The target is a FAS1 domain-containing protein from Mucilaginibacter, possibly just one domain of it.

Target sequence: MKKLLFMLFIVTASGGLCAQKSFAQAPVLLSGINDESDYYKFAALVRSAGIEADLKTAGTYTSLAPHNVLFRNMAPEKLDSLQNDKAKLAMVLKAHIIKGKFTKADIIKKLSLGKGKATLTNLLGQPLKLSLGADKALVVTDIKGNKANFLKFDITDPQGVIHGIDNVLMIGK

Starting nanobody binder, numbered sequentially along the chain: QVQLVETGGGLVQPGGSLRLSCTASGFTSSAIGSTWYRQAPGKQRELVAVIGKGGSRTNYTDSVRGRFTISRDNTKNMVYLQMNSLKPEDTAVYYCNVNNRGSWGQGTQVTVSS

Modelled complex:
Amino acid sequence: MKKLLFMLFIVTASGGLCAQKSFAQAPVLLSGINDESDYYKFAALVRSAGIEADLKTAGTYTSLAPHNVLFRNMAPEKLDSLQNDKAKLAMVLKAHIIKGKFTKADIIKKLSLGKGKATLTNLLGQPLKLSLGADKALVVTDIKGNKANFLKFDITDPQGVIHGIDNVLMIGK
Amino acid sequence: QVQLVETGGGLVQPGGSLRLSCTASGFTSSAIGSTWYRQAPGKQRELVAVIGKGGSRTNYTDSVRGRFTISRDNTKNMVYLQMNSLKPEDTAVYYCNVNNRGSWGQGTQVTVSS
Repeated sequence: MKKLLFMLFIVTASGGLCAQKSFAQAPVLLSGINDESDYYKFAALVRSAGIEADLKTAGTYTSLAPHNVLFRNMAPEKLDSLQNDKAKLAMVLKAHIIKGKFTKADIIKKLSLGKGKATLTNLLGQPLKLSLGADKALVVTDIKGNKANFLKFDITDPQGVIHGIDNVLMIGK
Repeated sequence: QVQLVETGGGLVQPGGSLRLSCTASGFTSSAIGSTWYRQAPGKQRELVAVIGKGGSRTNYTDSVRGRFTISRDNTKNMVYLQMNSLKPEDTAVYYCNVNNRGSWGQGTQVTVSS
């Protein structure tokens, strides 16, 4: 992942170019996803959605990031509508984010304790239902009943963990 | 319950072509978006191609773009994956899904070797 690094300039005594010591100290949200990742479009949307305060309030969090292909395959008018309505974008993104760090192992443990069922709560307060399919593939089901398979687990992130999924989760309306 | 049957796999040489078919039965709607996946030994199942509801919007992972084409025939309730210019790294079991995640067919083996 490319980091937000600013050029370090040093002011010379002979009146050369003014050096500016400047570092972007704001953490890049979802910095565990770089621009070469199959999940970069989700991270880019989170970074532009104005939800930093909600994520800071959550502290640590688990993100269920849809694969880039799912965003590229959206109808252009639907994607444009999502990007131009910041309130709706924020809600859609928060539907994919769970307070707390839940690795694959944590999720499997919760499923074992729950006899094959577990429920996590997204940042909208909505249930995300976890289950194992017949081939022991992990599935999440959103409030509308839409399902997503997990494609990639345990992408490390400074504020928690990221998992890749094969569907965009719904927020109800 | 939705049942998924993948067919059309086989052994081919590098540069060859195969056409995979996905038949879905036991569901009440044929206008659902569809996805092809593949899984190589020891690897996680990965997404390959998607086709949207209505059949007109398609997209692909970068590793297959330009070589694979997903399509569907609503009259036959079939989803296809045309695979051209096959490479050894395309060797995998291929699965389809018609928005019935968590339930999988047995898949069809594609082996690309000289």

All structures and effects described here come from computer predictions, not measurements, and real binding may differ.

What does R57Y+N59Y+R101P do to the starting binder? In CDR2, R57 lies along target N73 to P76, and N59 contacts target V69, R72 and N73. In CDR3, R101 forms a salt bridge with target D166.

The design is predicted to diminish binding sharply, and no reliable complex emerges. Losing polar contacts in both loops may be too costly, though no single mutation can be blamed.

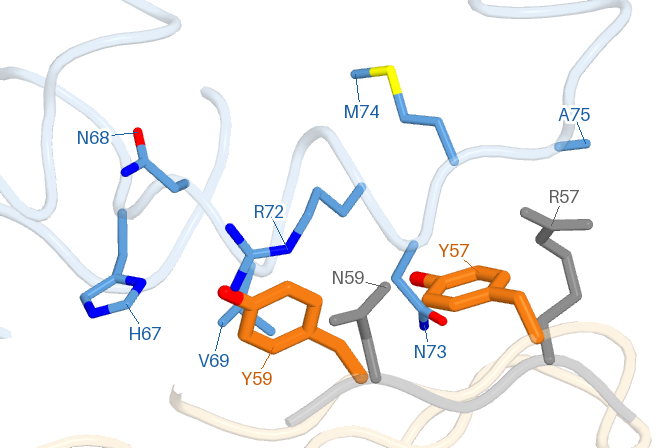
R57Y and N59Y overlaid on the earlier pose near target V69, R72 and N73, with old side chains gray, new ones orange and target residues blue. These views use one predicted model apiece and draw its polar contacts as dashes; the text counts only contacts that most of the models share.

How does G33R+N100G+G102T fare? Binder G33 in CDR1 and N100 in CDR3 have no steady contacts, while the G102 backbone hydrogen-bonds to target N149.

This design outperforms the start in silico and becomes the template, the basis for further mutations. R33 hydrogen-bonds to target N167 and the D166 backbone, T102 rests against target V139 and K147, and G100 grazes K147. Binder Q44 and N99 also gain hydrogen bonds, while T58 loses one. The long arginine plausibly helps by reaching polar groups that glycine cannot.

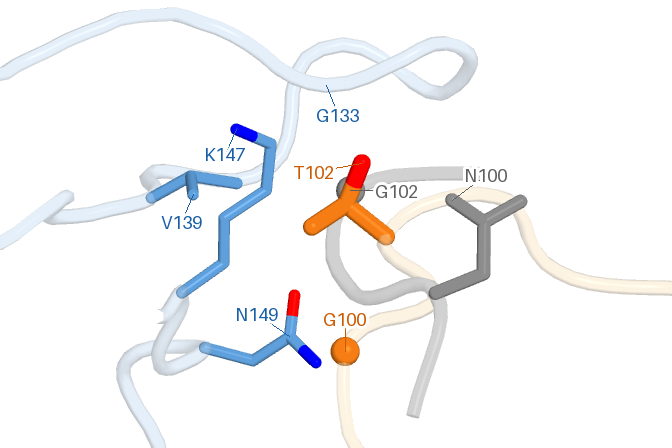
G102T and N100G near target V139, K147 and N149.

What follows from G52S+K53D+G55D in CDR2? Binder G52 only brushes target N73, and K53 and G55 make no lasting contact.

The combination is computed to be favorable and becomes the template. The mutated positions gain no contacts. Binder R57 trades packing against target N73 for a hydrogen bond to its backbone, and R33 loses its bond to target D166. Replacing flexible glycines may steady the loop, but the contacts leave the gain largely unexplained.

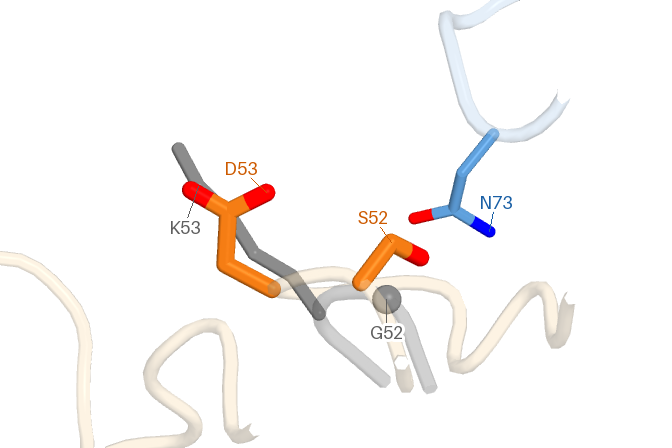
G52S and K53D near target N73.

What is the effect of S29V+S34T+S56G+R101N? The three binder serines, in CDR1 and CDR2, have no steady partners, and R101 by now only skims target N149.

These mutations are predicted to boost binding, and all four enter the template. N101 still only skims N149 and the others make no contact, but binder R33 regains its hydrogen bond to the target D166 backbone. The benefit may be indirect, through loop shape.

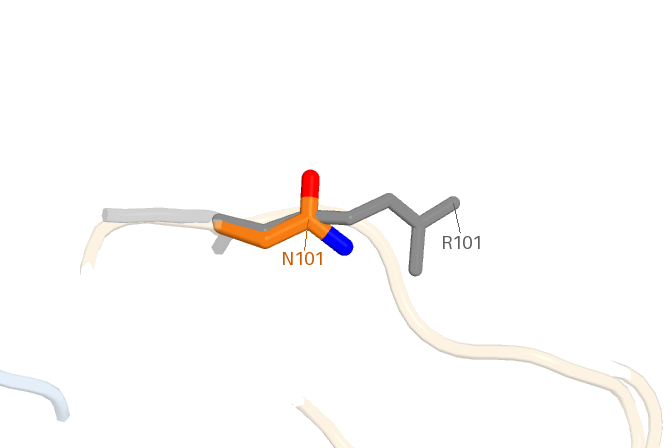
R101N, with no target residue near enough to draw.

How does S52T+N59D+T102W compare with this template? Binder S52 grazes target N73, N59 hydrogen-bonds to target R72 while touching V69 and N73, and T102 sits against target V139.

It underperforms badly in silico and is dropped. T52 packs against N73, W102 stays on V139, and D59 forms a salt bridge with R72. However, binder D62 loses its own bridge to R72, and R57 leaves target A75. The new aspartate may simply displace an existing partner of R72.

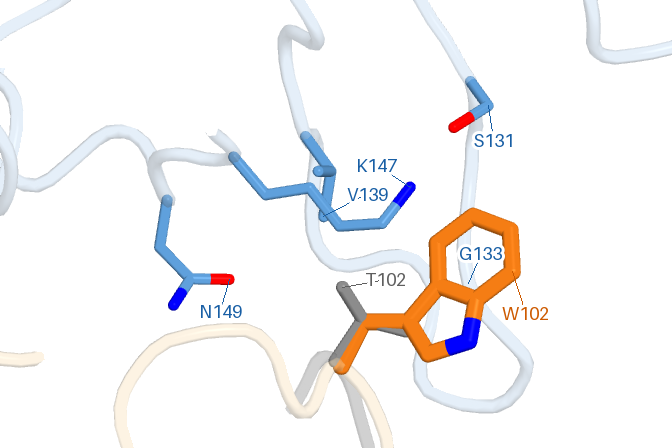
T102W near target V139, K147 and N149.

What happens with R33L+N59Y+T102Q? Binder R33 touches target L70 and hydrogen-bonds to D166 and N167, N59 bonds to target R72, and T102 contacts target V139.

The result is computed to be highly unfavorable, with no dependable placement of the binder, so the template stays. Leucine's side chain cannot hydrogen-bond, and tyrosine may be too bulky for the snug site that N59 occupies on the target helix.

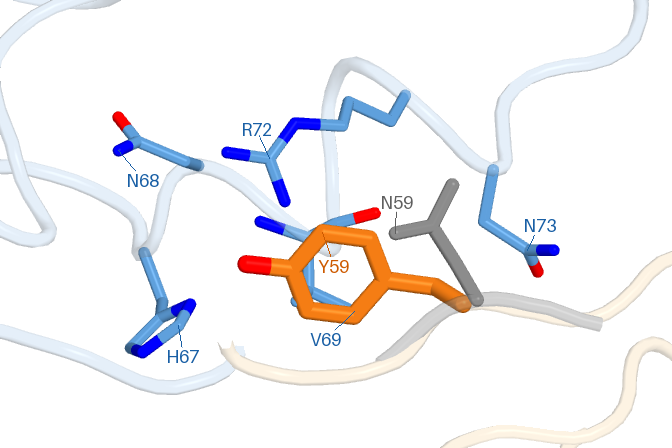
N59Y overlaid on the earlier pose near target V69, R72 and N73.

Where does S30G+G100N+T102D leave the binder? S30 in CDR1 has no steady contact, G100 brushes target K147, and T102 lies against target V139.

Predicted binding is essentially unchanged, and the template is retained. N100 hydrogen-bonds to target N167 and the K147 backbone, while D102 exchanges V139 packing for a salt bridge with K147. Such surface bonds may only repay the cost of displacing water and giving up a hydrophobic contact.

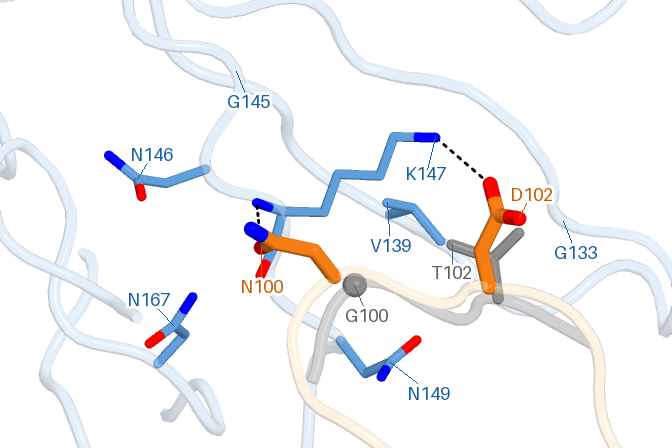
T102D and G100N near target V139, K147 and N167.

What about V50N+S52N+G100D+T102E? Binder V50 in CDR2 nestles against target V69 and N73, and T102 against target V139. Binder S52 and G100 lightly touch target N73 and K147, respectively.

A steep loss of binding is predicted, with no trustworthy docked structure, and the design is discarded. Asparagine is probably a poor partner for the hydrophobic V69, and the added acids may burden CDR3, but these effects cannot be separated.

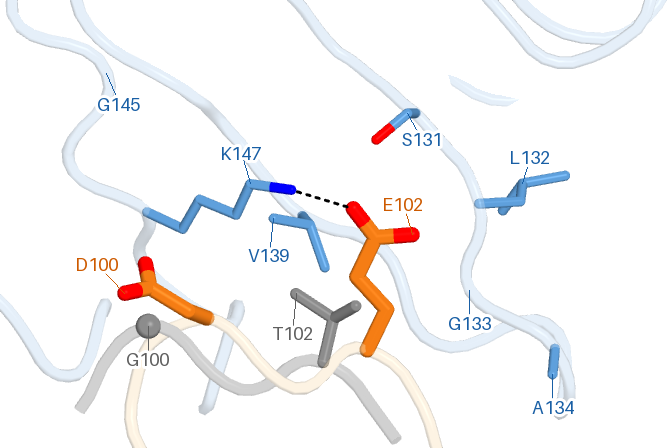
T102E and G100D near target V139 and K147.

How does the binder respond to R33Q+D53K+N99P+T102S? R33 bonds to target D166 and N167, D53 has no partner, N99 in CDR3 bonds to target N167, and T102 touches target V139.

The design performs about level with the template in silico and is not adopted. Q33 keeps the D166 backbone bond, P99 packs against target K147 and N167, and S102 meets target A137. New backbone hydrogen bonds, from binder V98 and G100 to target N149 and from T58 to target N73, may offset the lost N167 bonds. Position 33 apparently can manage without a charge in this setting.

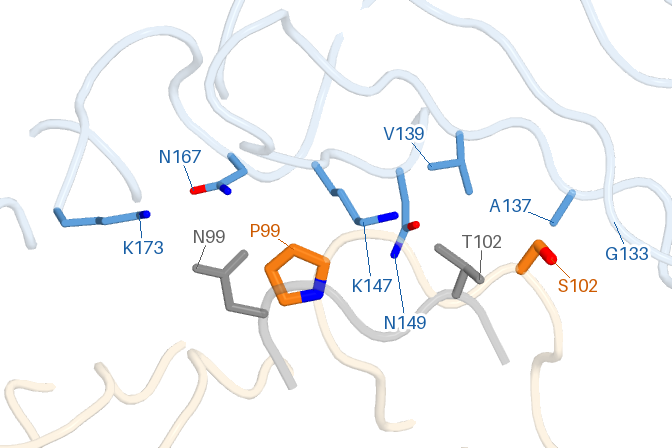
T102S and N99P near target A137, K147, N149 and N167.

What comes of S52D+R57H+N59P? All three binder positions face target N73: S52 grazes it, R57 hydrogen-bonds with it while resting on target A75, and N59 touches it while bonding to target R72.

This set is computed to be strongly unfavorable and is left behind. D52 forms a salt bridge with R72 and H57 leans on it, but P59 retains only target V69. Binder V50 loses its packing, and L47 leaves target L151. Proline may distort the strand, costing more than the bridge returns.

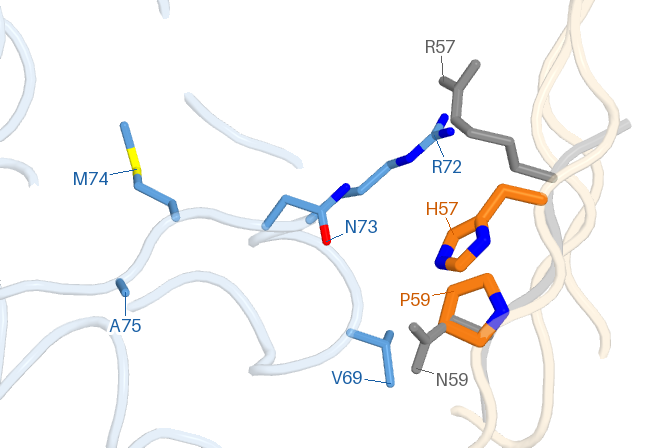
N59P and R57H near target V69, R72 and N73.

What does R33S+V50I+G100R change? Binder R33 reaches target L70, D166 and N167, V50 packs against target V69 and N73, and G100 skims target K147.

The mutations are predicted to diminish binding, so the template stands. I50 keeps valine's partners and R100 still only skims K147, but S33 makes no steady contact. Serine is probably too short to span the gap, and R100 also brings a positive charge near a lysine.

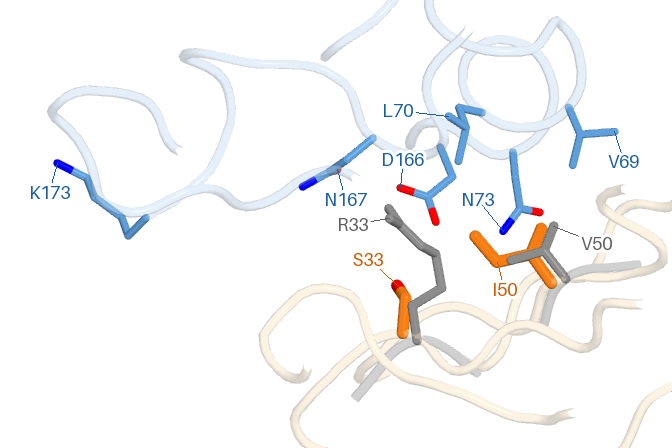
V50I and R33S near target V69, L70, D166 and N167.

How does V50R+S52T+R57E turn out? Binder V50 sits against target V69 and N73, S52 brushes N73, and R57 bonds with N73 and touches target A75.

It underperforms by a wide margin in silico, yields no credible complex and is set aside. A long, charged arginine likely fits poorly in valine's compact site, and glutamate cannot donate the side-chain hydrogen bond that R57 gives the N73 backbone.

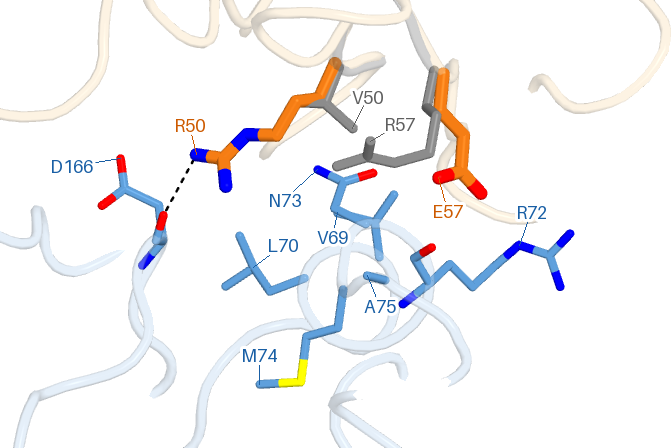
V50R and R57E near target V69, N73 and A75.

What do the acidic mutations S52E+N59D+T102D do? Binder S52 is in slight contact with target N73, N59 hydrogen-bonds to target R72, and T102 rests on target V139.

They are predicted to diminish binding greatly and are not kept. E52 hydrogen-bonds to N73, D59 forms a salt bridge with R72, and D102 forms one with target K147, while binder R33 loses its bond to target D166. The contacts hardly explain so large a drop. Since T102D also appears in a design with unchanged predicted binding, suspicion falls on the CDR2 acids.

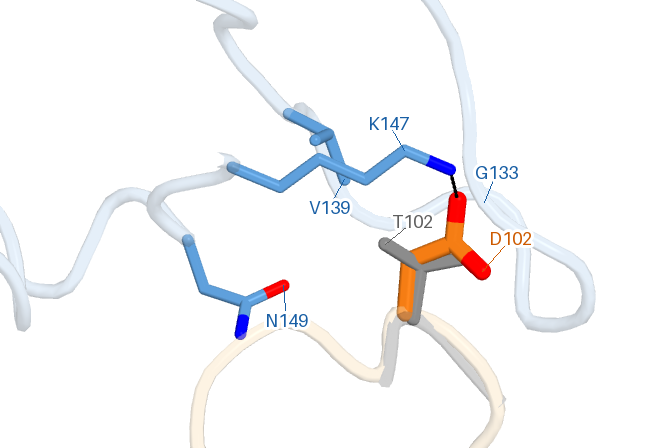
T102D near target V139 and K147.

What is the outcome of V50L+I51Q+D53F? Binder V50 contacts target V69 and N73, I51 just reaches N73, and D53 has no steady partner.

The computed effect is very unfavorable, and the template remains. L50 keeps the same partners, while Q51 and F53 make no lasting contact, so the interface offers little explanation. Position 51 usually points into a nanobody's core, where a polar glutamine could unsettle CDR2.

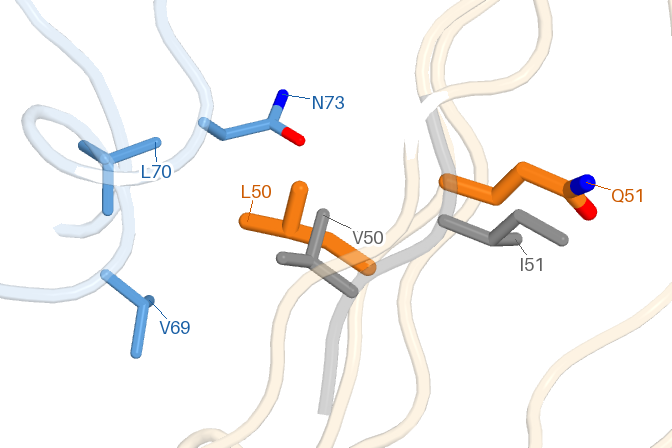
V50L and I51Q near target V69 and N73.

How does V50T+I51V+N59M perform? Binder V50 and N59 both pack against target V69 and N73, N59 also bonds to target R72, and I51 grazes N73.

In silico it underperforms severely and is not carried forward. The new residues keep the same neighbors, but M59 lacks the R72 hydrogen bond. Binder Y60 loses its bond to R72 as well, R57 loses its bond to the N73 backbone, and L47 slips off target L151. Packing alone seems unable to replace this polar network.

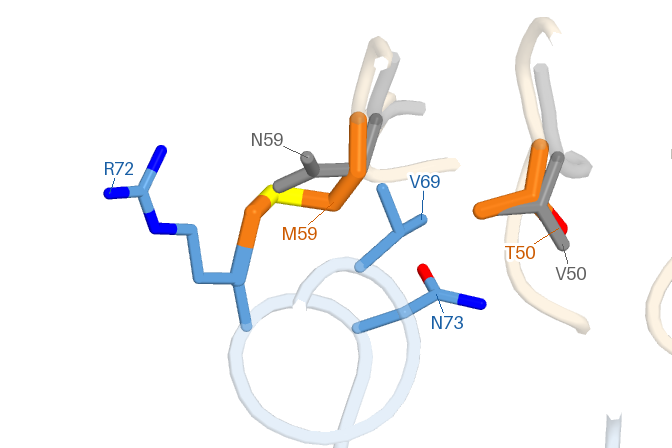
N59M and V50T near target V69, R72 and N73.

What results from R33K+R57K+T58N+N59T? Binder R33 bonds to target D166 and N167, R57 bonds with target N73, T58 brushes N73, and N59 bonds to target R72.

Binding is predicted to diminish markedly, and the template is kept. K33 merely touches N73, K57 retains only its own backbone's bond to N73, N58 still brushes it, and T59 touches R72 without bonding. Framework residues Y37, Q44 and L47 also lose packing. Lysine preserves arginine's charge but evidently not its hydrogen-bonding geometry.

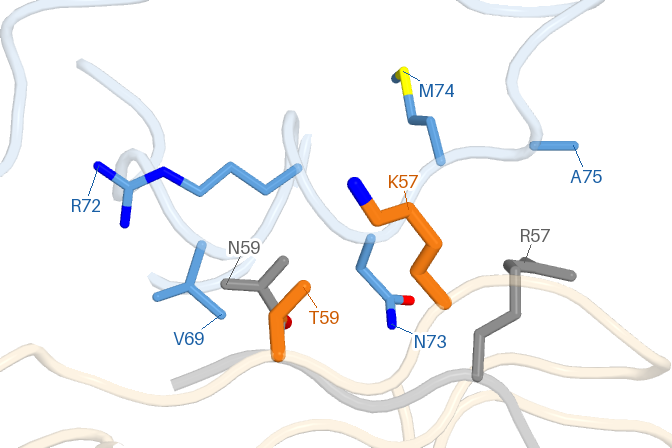
N59T and R57K near target V69, R72 and N73.

What is expected of R33H+S52G+N101G? Binder R33 contacts target L70, D166 and N167, while S52 and N101 lightly touch target N73 and N149, respectively.

The design is computed to be unfavorable and is passed over. G101 gains a backbone hydrogen bond to N149, but H33, like G52, only grazes N73. Binder R57 shifts from target A75 to P76 and loses its bond to the N73 backbone. Histidine likely lacks the reach for D166.

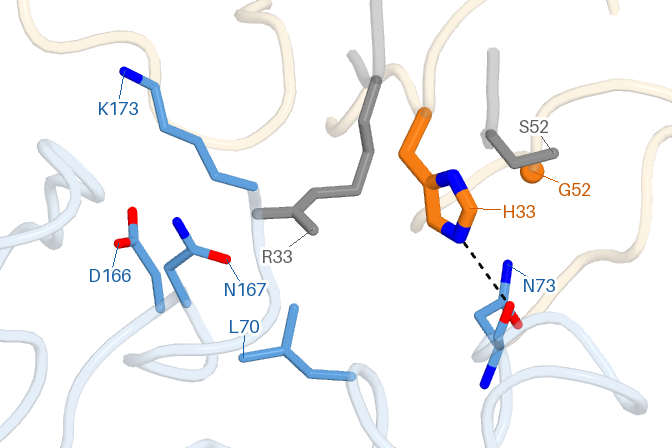
R33H and S52G near target L70, N73, D166 and N167.

What does R33Y+N99W+G100W+S103K bring about? Binder R33 bonds to target D166 and N167, N99 also bonds to N167, G100 skims target K147, and S103 in CDR3 brushes target A134.

It underperforms the template heavily in silico and is not retained. Y33 hydrogen-bonds to target N73 and joins W99 against target K173, W100 only skims K147, and K103 has no steady contact. Aromatic bulk appears to be a poor exchange for the hydrogen bonds to D166 and N167.

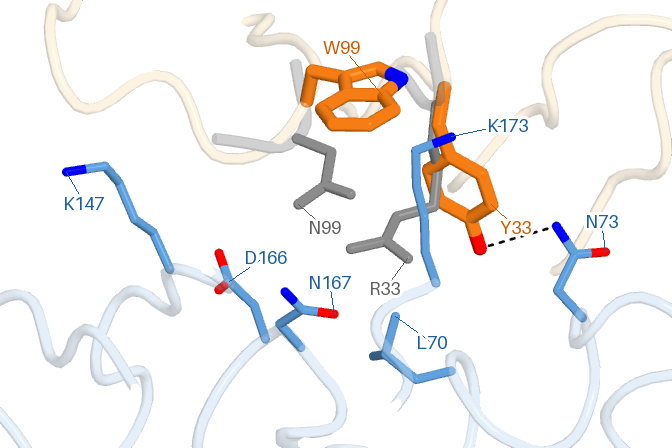
R33Y and N99W near target N73, D166, N167 and K173.

The best design is therefore the template carrying S29V+G33R+S34T+G52S+K53D+G55D+S56G+N100G+R101N+G102T, which far outperforms the start in silico and has a confidently predicted interface.

Final sequence: QVQLVETGGGLVQPGGSLRLSCTASGFTVSAIRTTWYRQAPGKQRELVAVISDGDGRTNYTDSVRGRFTISRDNTKNMVYLQMNSLKPEDTAVYYCNVNGNTSWGQGTQVTVSS

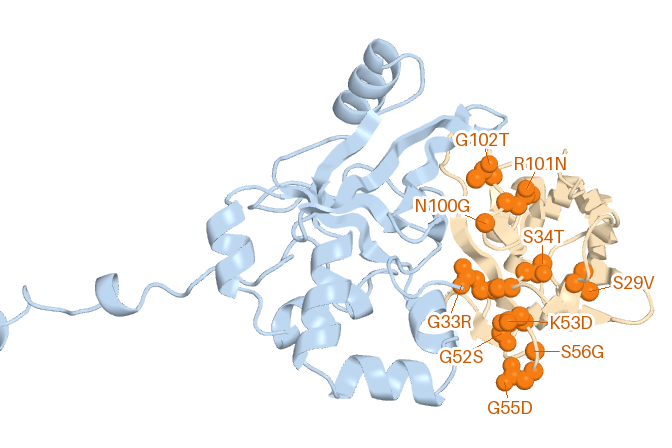
The final complex, with the target pale blue, the binder pale orange and side chains that differ from the start as orange spheres.

The predictions favor a binder that holds both the target helix around V69, R72 and N73 and the patch at D166 and N167. At the helix, they favor a compact hydrophobic V50, a neutral hydrogen-bonding N59 and an R57 that bonds with target N73, supported by Y60 and D62 at target R72. Every design altering 50, 57 or 59 underperforms, though always with other mutations present.

At the patch, binder position 33 suits a long, flexible hydrogen-bond donor, arginine or possibly glutamine, alongside N99 at target N167. The framework adds Y37 at target L151 and D166, L47 at H67, V69 and L151, Q44 at K152 and F153, and W104 at N149. CDR3 seems more forgiving, with threonine, serine or aspartate workable at 102.

The predictions argue against bulky or polar replacements for V50, short or aromatic residues at 33, several large aromatics in CDR3, and acids at 52 or 59, even when they form a salt bridge with target R72.